# Shaping a minibinder against leucine-rich repeat-containing protein 51

Let us begin with the surface our binder covers on leucine-rich repeat-containing protein 51 from Otophysi. It is made mostly of strands and neighbouring loops, with aromatic rings exposed among charged and polar side chains.

Here is the target, which may be one domain of the protein: MFGSSVDFSFKEINTISDVLSDVPNSSAHPPKRDSKKKFISMSFRLNNNSIKDLTGLMDTLSALFSEPTRLAWLDLSFNEIKHIDSVLTQLKELRLLYLHGNNIQELSEVDKLAVLPSLHTITLHGNPIVSERDYRAHLIAMLPHVKMIDFSAVTKQERELTSVWQKSKNTHKSTGYSKSD

And here is our starting minibinder, 92 residues long: QNMARLEVFILPITEEQYEKLKEKFEDLGFIVVKVIGANGTYFVVAFYLPDLDEDELEELMEKVIKIAKEIGVDSVTFQIEDEDGTKLKKVN

The predicted pose of the binder on its target:
């Protein structure tokens, strides 16, 4: 889908910039490099490390990738991330964002992603955020363009039910008085 | 030689299904990670770290599908990374 990934999974990385003193995992299909030895790739895998925040993300992308703002798949799954940093909004072509298995707690963290024009897939399964009341409905409402949440496709029926649910949630009918006017 | 990596995603399942699935997947060589989903269900991600040729990939996927059917899991999603990139394949 996006060519070969730049893969730093399972590398005991604590900060994103740690990758700059390391090499990607070996693969049968390593990403190509340009004349400046930057990777020609749109995929960055950092899964299964100990990353706590996105400090240094853009600098690291600029150092590693030939075209850092064209990143389409960012895999940050199974880390220790607590916040969805607004730095991610600089990745205008981002399509797949894996955040499952982290420590993200508040629904408001997801609001920051609403401006991403190409975001198709997000995963947040296995974060404290999934225990928030009406989690999936809130994500569907906040991310009206996203097609897949937690590897489950968002259906037309779900979007319709979420719209009804949202209106119902906001309605106050504690007294049912009607005026003949 | 077209080598691939395989990851397996299982839609929300019961605790009983998870326990059976974990045992069988670990016997195949997967690293199995449990993720608690909404409404007390479980989401499973299983990693197979060794690279696989085409025959090995097909054989492993068939074993996973067989286990999933035996346990009564509704669907399995495979994430396959090979020469052509990363793709998802849903079964059931």
């Amino acid at each position: 889908m996006f060519g070969s990934s730049v893969d730093f999974s399972f590398k005991e990385i604590n900060t994103i910039s740690d990758v700059l003193s390391d090499v990607p995992n070996s693969s049968a299909h390593p990403p190509k490099r340009d004349s400046k030895k930057k990777f020609i790739s749109m995929s960055f895998r950092l899964n299964n490390n100990s990353i706590k925040d996105l400090t240094g993300l853009m600098d690291t992308l600029s150092a590693l990738f030939s075209e850092p703002t064209r990143l389409a798949w960012l895999d940050l799954s199974f880390n220790e991330i607590k916040h969805i940093d607004s730095v991610l909004t600089q990745l205008k072509e981002l399509r797949l964002l894996y955040l499952h298995g982290n420590n993200i707690q508040e629904l408001s963290e997801v609001d920051k992603l609403a401006v991403l024009p190409s975001l198709h897939t997000i995963t947040l399964h296995g974060n404290p955020i999934v225990s928030e009341r009406d989690y999936r409905a809130h994500l569907i409402a906040m991310l009206p363009h996203v097609k897949m949440i937690d590897f489950s496709a968002v259906t037309k029926q779900e979007r319709e039910l979420t719209s009804v649910w949202q209106k119902s949630k906001n309605t106050h009918k504690s007294t049912g008085y009607s005026k003949s006017d | 030689q077209n080598m691939a990596r395989l990851e397996v995603f299982i839609l929300p399942i019961t605790e009983e299904q998870y326990e059976k699935l974990k045992e069988k997947f670990e016997d195949l060589g997967f690293i199995v990670v449990k993720v608690i989903g909404a409404n007390g269900t479980y989401f499973v991600v299983a990693f197979y770290l060794p690279d696989l040729d085409e025959d090995e990939l097909e054989e492993l996927m068939e074993k996973v599908i067989k286990i999933a059917k035996e346990i009564g899991v509704d669907s399995v999603t495979f994430q396959i990374e090979d020469e052509d990139g990363t793709k998802l394949k849903k079964v059931n």

All the structures and binding effects here are computed rather than measured, so they may be mistaken. Every mutation is in the binder, and we compare each mutant with the parent sequence, meaning the best design so far.

## Arginine in place of Glu81

With this mutation, predicted binding is reduced. Glu81, on the binder's fourth strand, hydrogen-bonds to target Ser5 and forms a salt bridge with target Arg45. The mutant cannot be placed reliably, plausibly because it brings a long, positive side chain up against another arginine. We keep the glutamate.

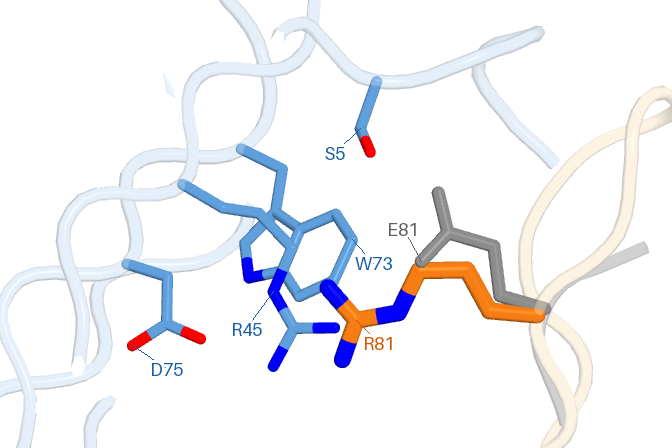
Arginine (orange) in place of Glu81 (gray) is laid onto the parent's pose, with target Ser5, Arg45, Trp73 and Asp75 in blue. Each close-up shows one of several predicted models, with close polar atoms joined by dashes; the discussion ignores those that don't recur across predictions.

## Leucine in place of Phe43 and Gln79, tyrosine in place of Glu83

This mutant is inferior by the score. In the parent, Phe43 rests against target His125 and Phe151, Gln79 meets target Trp73 and hydrogen-bonds to Tyr98, and Glu83 lies against target His29. Leucine cannot supply glutamine's hydrogen bond, but with three changes and no dependable model of the complex, we cannot assign blame.

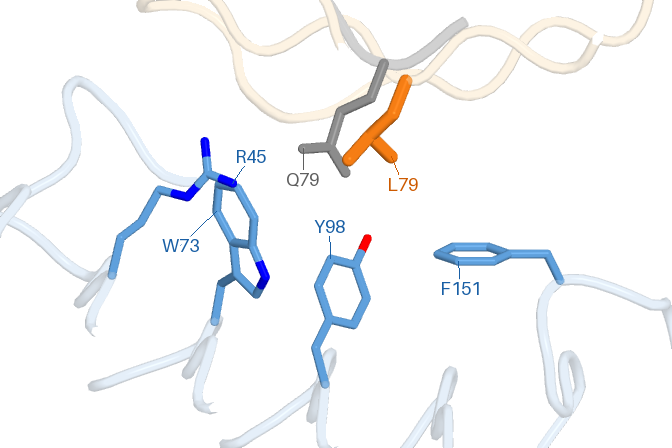
Leucine in place of Gln79 appears with target Arg45, Trp73, Tyr98 and Phe151.

## Serine in place of Asp82

Predicted affinity falls. Asp82 sits in a binder loop without any lasting target contact, yet the mutant's placement becomes uncertain. The contacts do not explain this result.

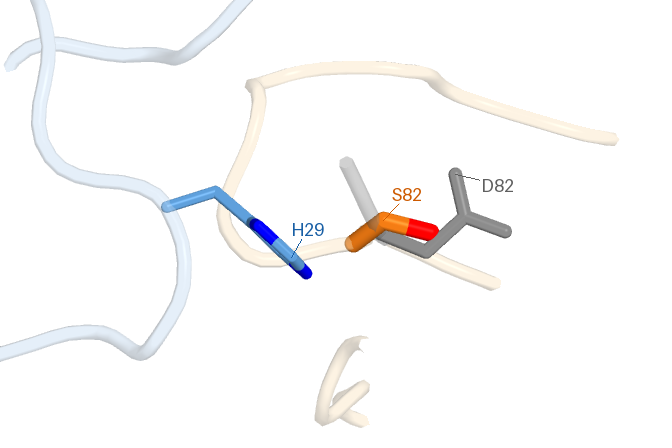
Serine in place of Asp82 is overlaid on the parent's pose, with target His29.

## Leucine in place of Met3, lysine in place of Glu7, phenylalanine in place of Val33

Together, these mutations reduce predicted binding. The parent's Met3 touches target Ala28 and His29, its Glu7 pairs with target Arg45, and its Val33 leans on target Phe78. No convincing arrangement emerges for the mutant. Repulsion from Arg45 or crowding at Phe78 could contribute, but we cannot separate them.

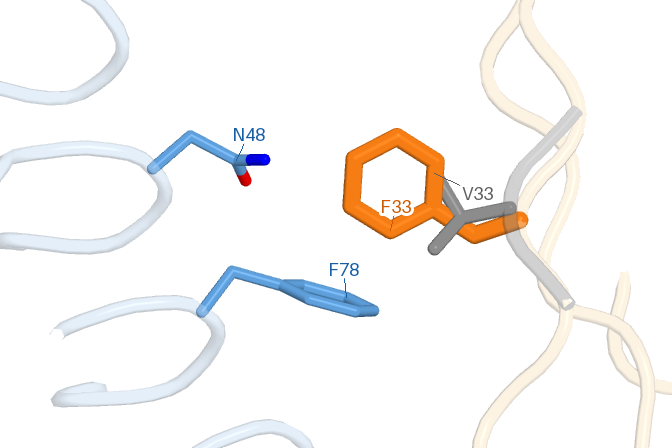
Phenylalanine in place of Val33 is laid onto the parent's pose beside target Asn48 and Phe78.

## Threonine in place of Leu49

Predicted binding is essentially unchanged. The smaller, more polar threonine gives up this loop's contact with target Phe10, and a backbone hydrogen bond between binder Asp84 and target Met1 also disappears. Neither seems essential. The starting design remains our parent sequence.

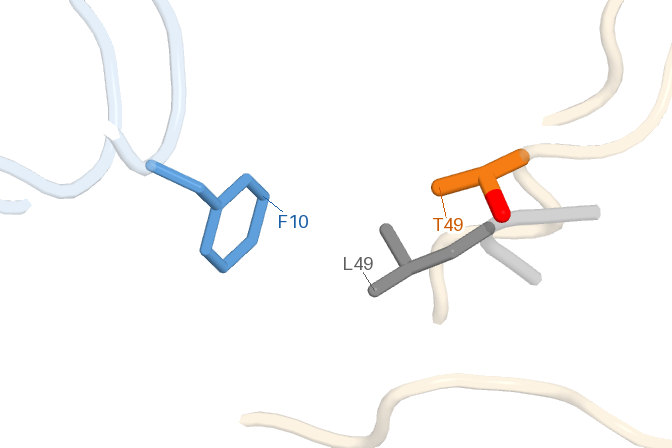
Threonine in place of Leu49 is shown with target Phe10.

## Methionine in place of Gln1, leucine in place of Arg5, isoleucine in place of Leu11

By the score, this combination is inferior. In the parent, Gln1 only grazes target His29, and Leu11 has no regular partner. Arg5, on the first strand, makes a salt bridge with target Asp7 and a hydrogen bond to the backbone of target Ser26. Leucine can make neither, so it is a suspect, although the mutant gives no trustworthy structure to check.

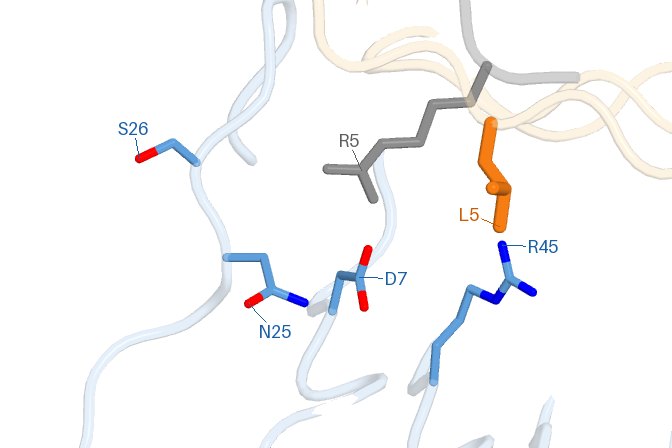
Leucine in place of Arg5 is overlaid on the parent's pose, with target Asp7, Asn25, Ser26 and Arg45.

## Alanine in place of Phe9

Here predicted affinity falls. Phe9 extends from the first strand to meet target Phe151, ring against ring. Alanine's methyl group is probably too short to reach, and the binder's position becomes doubtful.

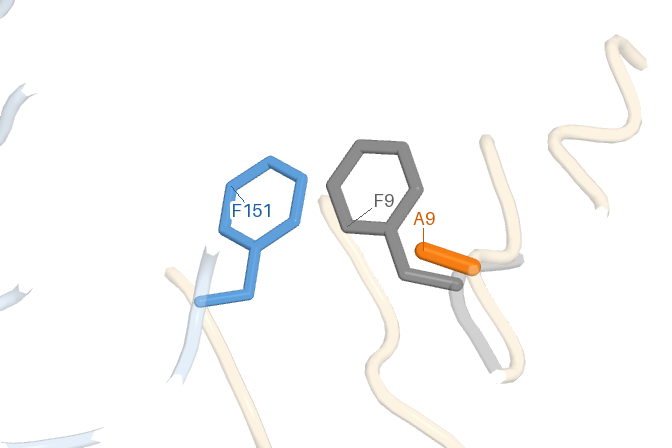
Alanine in place of Phe9 appears with target Phe151.

## Tyrosine in place of Phe47

Predicted binding is improved. On the third strand, Phe47 nestles against target Phe10 and Phe78. Tyrosine keeps both contacts and also reaches target Asn48, making a hydrogen bond. Its only addition is a hydroxyl, which likely suits the polar edge of this aromatic patch. We carry Tyr47 forward.

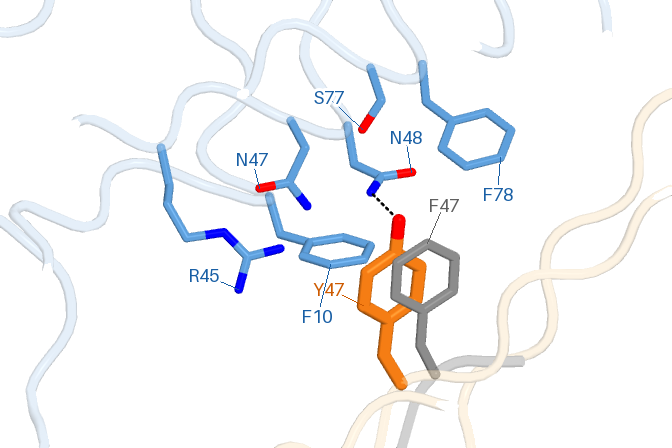
Tyrosine in place of Phe47 is shown among target residues including Phe10, Asn48 and Phe78.

## Asparagine in place of Tyr47

Predicted affinity falls sharply. Tyrosine engages target Phe10, Asn48 and Phe78, whereas asparagine leaves us without a reliable complex. Asparagine can form hydrogen bonds too, so we infer that polarity is insufficient without the ring's reach and packing surface. Tyr47 stays.

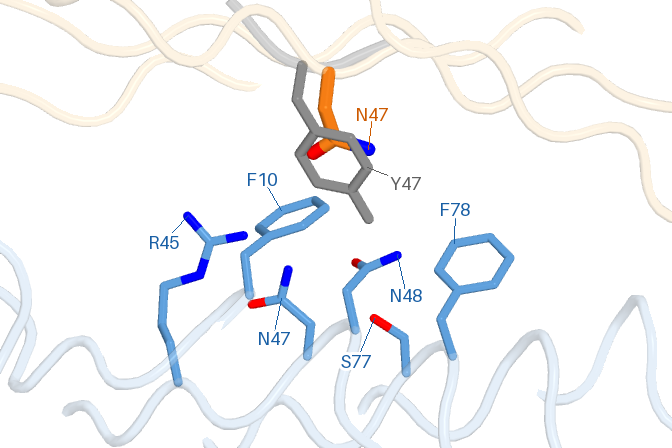
Asparagine in place of Tyr47 is shown among target residues including Phe10, Asn48 and Phe78.

## Proline in place of Thr86

This mutant is far superior by the score. Thr86, on the fifth strand, touches target Trp73, while proline touches both Trp73 and Phe2. Nearby, binder Glu83 gains a backbone hydrogen bond with target Ser4, as Glu81 and Asp84 lose their bonds to the backbones of target Ser5 and Met1.

Proline's nonpolar ring sits well against aromatic faces, and its rigidity may also steady the preceding loop. Pro86 joins the parent sequence.

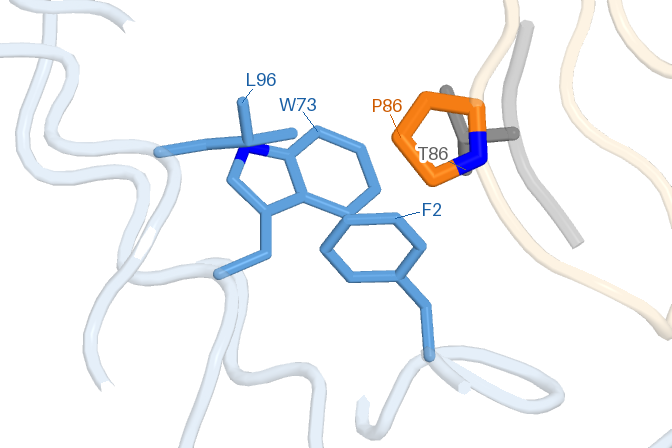
Proline in place of Thr86 appears with target Phe2, Trp73 and Leu96.

## Serine in place of Gln1, leucine in place of Val35, glycine in place of Phe43

With these three, predicted affinity rises. In this parent, Phe43 on the third strand contacts target His100 and His125, and glycine gives up both. On the second strand, Val35 touches target Phe78 and Gly126, whereas the longer leucine keeps Phe78 and takes over the two histidines. It looks as though one side chain fills space the other vacates.

However, Ser1 also gains a backbone hydrogen bond to target His29, and binder Ala38 now meets target Val130. The credit belongs to the set, and we carry all three forward.

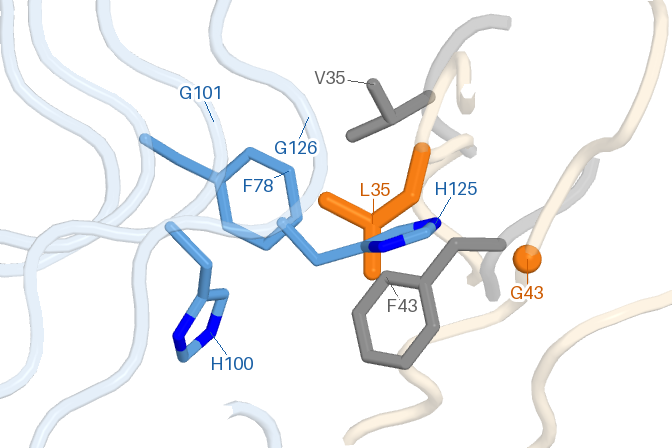
Leucine in place of Val35 and glycine in place of Phe43 appear with target Phe78, His100, Gly101, His125 and Gly126.

## Phenylalanine in place of Leu88

Predicted binding stays about level. Either side chain reaches from the fifth strand to target Phe151, and an aromatic ring brings no evident advantage. We retain leucine.

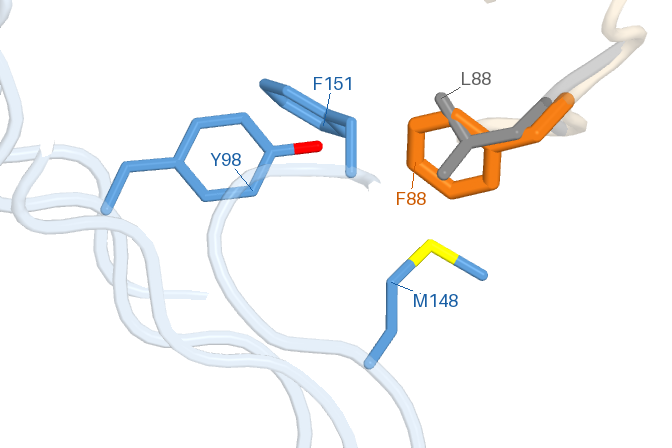
Phenylalanine in place of Leu88 is shown with target Tyr98, Met148 and Phe151.

## Glutamate in place of Arg5, lysine in place of Glu7, methionine in place of Leu88

The result is inferior by the score. The parent pairs Arg5 with target Asp7, and Glu7 with target Arg45. The reversed charges do find salt bridges, Glu5 with target Arg45 and Lys7 with target Asp75. But notice that Glu5 now lies near the negative Asp7, and Lys7 near the positive Arg45. Since Met88 still touches target Phe151, repulsion is the likelier explanation.

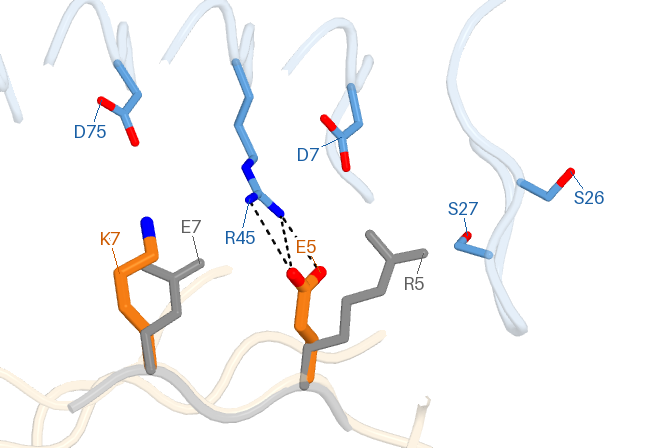
Glutamate in place of Arg5 and lysine in place of Glu7 appear with target Asp7, Ser26, Ser27, Arg45 and Asp75.

## Tyrosine in place of Met3, asparagine in place of Phe9, histidine in place of Gly37

Predicted affinity hardly moves. Tyr3 lies against target His29, without methionine's Ala28 contact or backbone hydrogen bond. Asn9 still reaches target Phe151, suggesting that a ring is dispensable in this setting. His37 presses on target Val130, which glycine only brushes.

Other contacts shift both ways: binder Val33 gains target Phe10, for instance, while Tyr47 loses target Phe78. Gains and losses may cancel, and we keep the parent sequence.

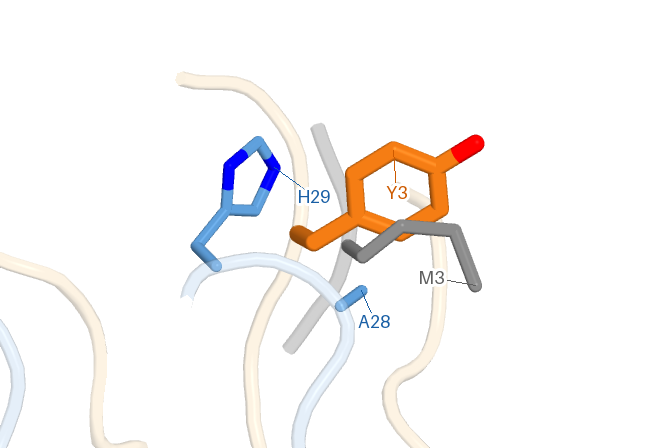
Tyrosine in place of Met3 is shown with target Ala28 and His29.

## Valine in place of Leu88

By the score, this mutant is roughly equal to its parent. Valine, though shorter, still meets target Phe151. Binder Gln79 gains packing against target Tyr98, while Ala38 loses target Val130 and Asp84 loses a backbone bond to target Gly3. Position 88 seems tolerant of size, and leucine stays.

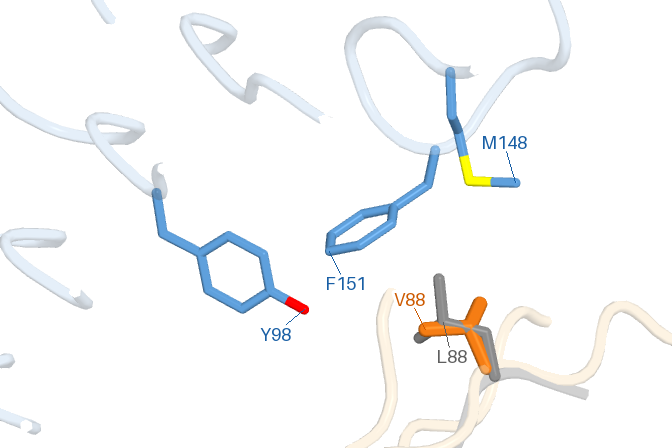
Valine in place of Leu88 appears with target Tyr98, Met148 and Phe151.

## Valine in place of Leu11, asparagine in place of Asp84 and Pro86

Predicted binding is greatly reduced. In this parent, Leu11 touches target His125, Asp84 shares a backbone hydrogen bond with target Gly3, and Pro86 sits against target Phe2 and Trp73. The mutant has no well-defined placement. Given proline's earlier effect, its loss is a reasonable suspect, though the other mutations may contribute.

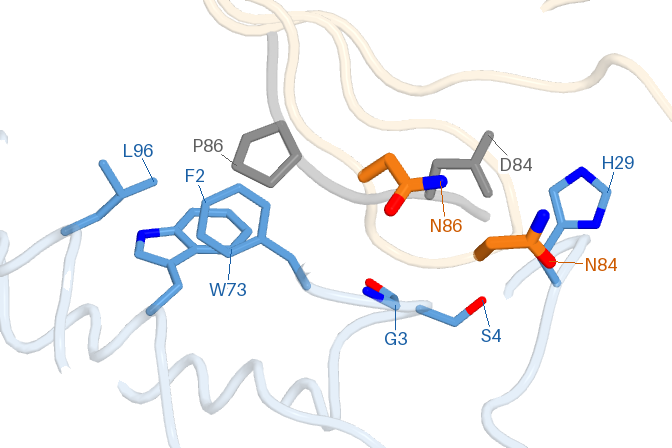
Asparagines in place of Pro86 and Asp84 are laid onto the parent's pose, with target residues including Phe2, Gly3 and Trp73.

## Glutamine in place of Asn2, leucine in place of Glu81, isoleucine in place of Leu88

Predicted binding is about unchanged. Gln2 skims target His29, where asparagine has no consistent contact, and Ile88 keeps target Phe151. Leu81 stays against target Trp73 but gives up the bonds to Ser5 and Arg45. Among other shifts, binder Arg5 loses its salt bridge and Gln79 gains packing against target Tyr98.

Recall arginine at position 81: its penalty may owe more to added charge or bulk than to the missing salt bridge, though the surrounding sequence differs. We adopt none of these mutations.

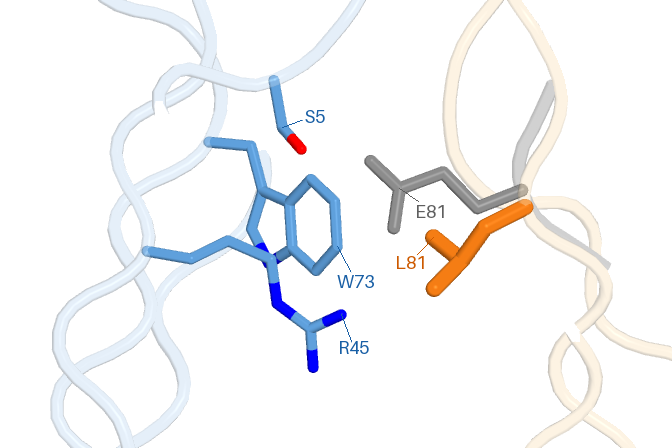
Leucine in place of Glu81 is shown with target Ser5, Arg45 and Trp73.

## What this target asks of a binder

The best design overall carries Ser1, Leu35, Gly43, Tyr47 and Pro86, and is far superior to the start by the score, with a confidently predicted interface.

Here is its sequence: SNMARLEVFILPITEEQYEKLKEKFEDLGFIVVKLIGANGTYGVVAYYLPDLDEDELEELMEKVIKIAKEIGVDSVTFQIEDEDGPKLKKVN

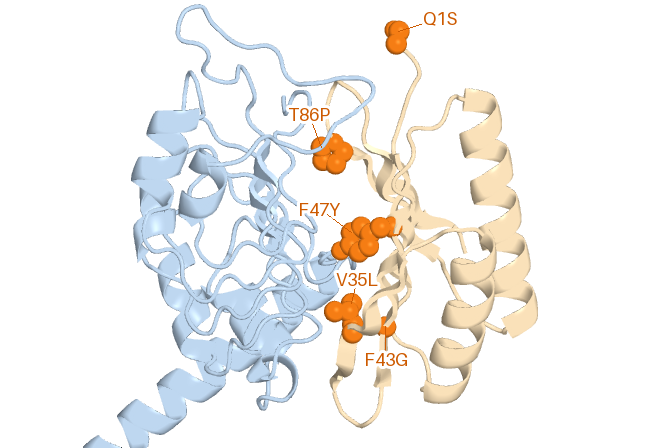
The whole final complex shows the target in pale blue and the binder in pale orange, with side chains that differ from the start as orange spheres.

The predictions most clearly favor two binder residues, each tested alone. Tyrosine at 47 covers target Phe10 and Phe78 while hydrogen-bonding to Asn48, and proline at 86 fits against target Phe2 and Trp73. Leucine at 35, reaching the target's histidines, is favored as a package with glycine at 43 and serine at 1.

Around these, the predictions favor matching the target's charges, with arginine at 5 facing target Asp7 and glutamate at 7 facing target Arg45. Target Phe151 seems to need a side chain at 9 long enough to reach it, and accepts several hydrophobic residues at 88.

They argue against reversing that charge pair, putting arginine at 81, shrinking position 9 to alanine, or trading the ring at 47 for a short polar group. They also favor keeping Asp82 over serine, a reminder that a residue can matter without any steady contact with the target.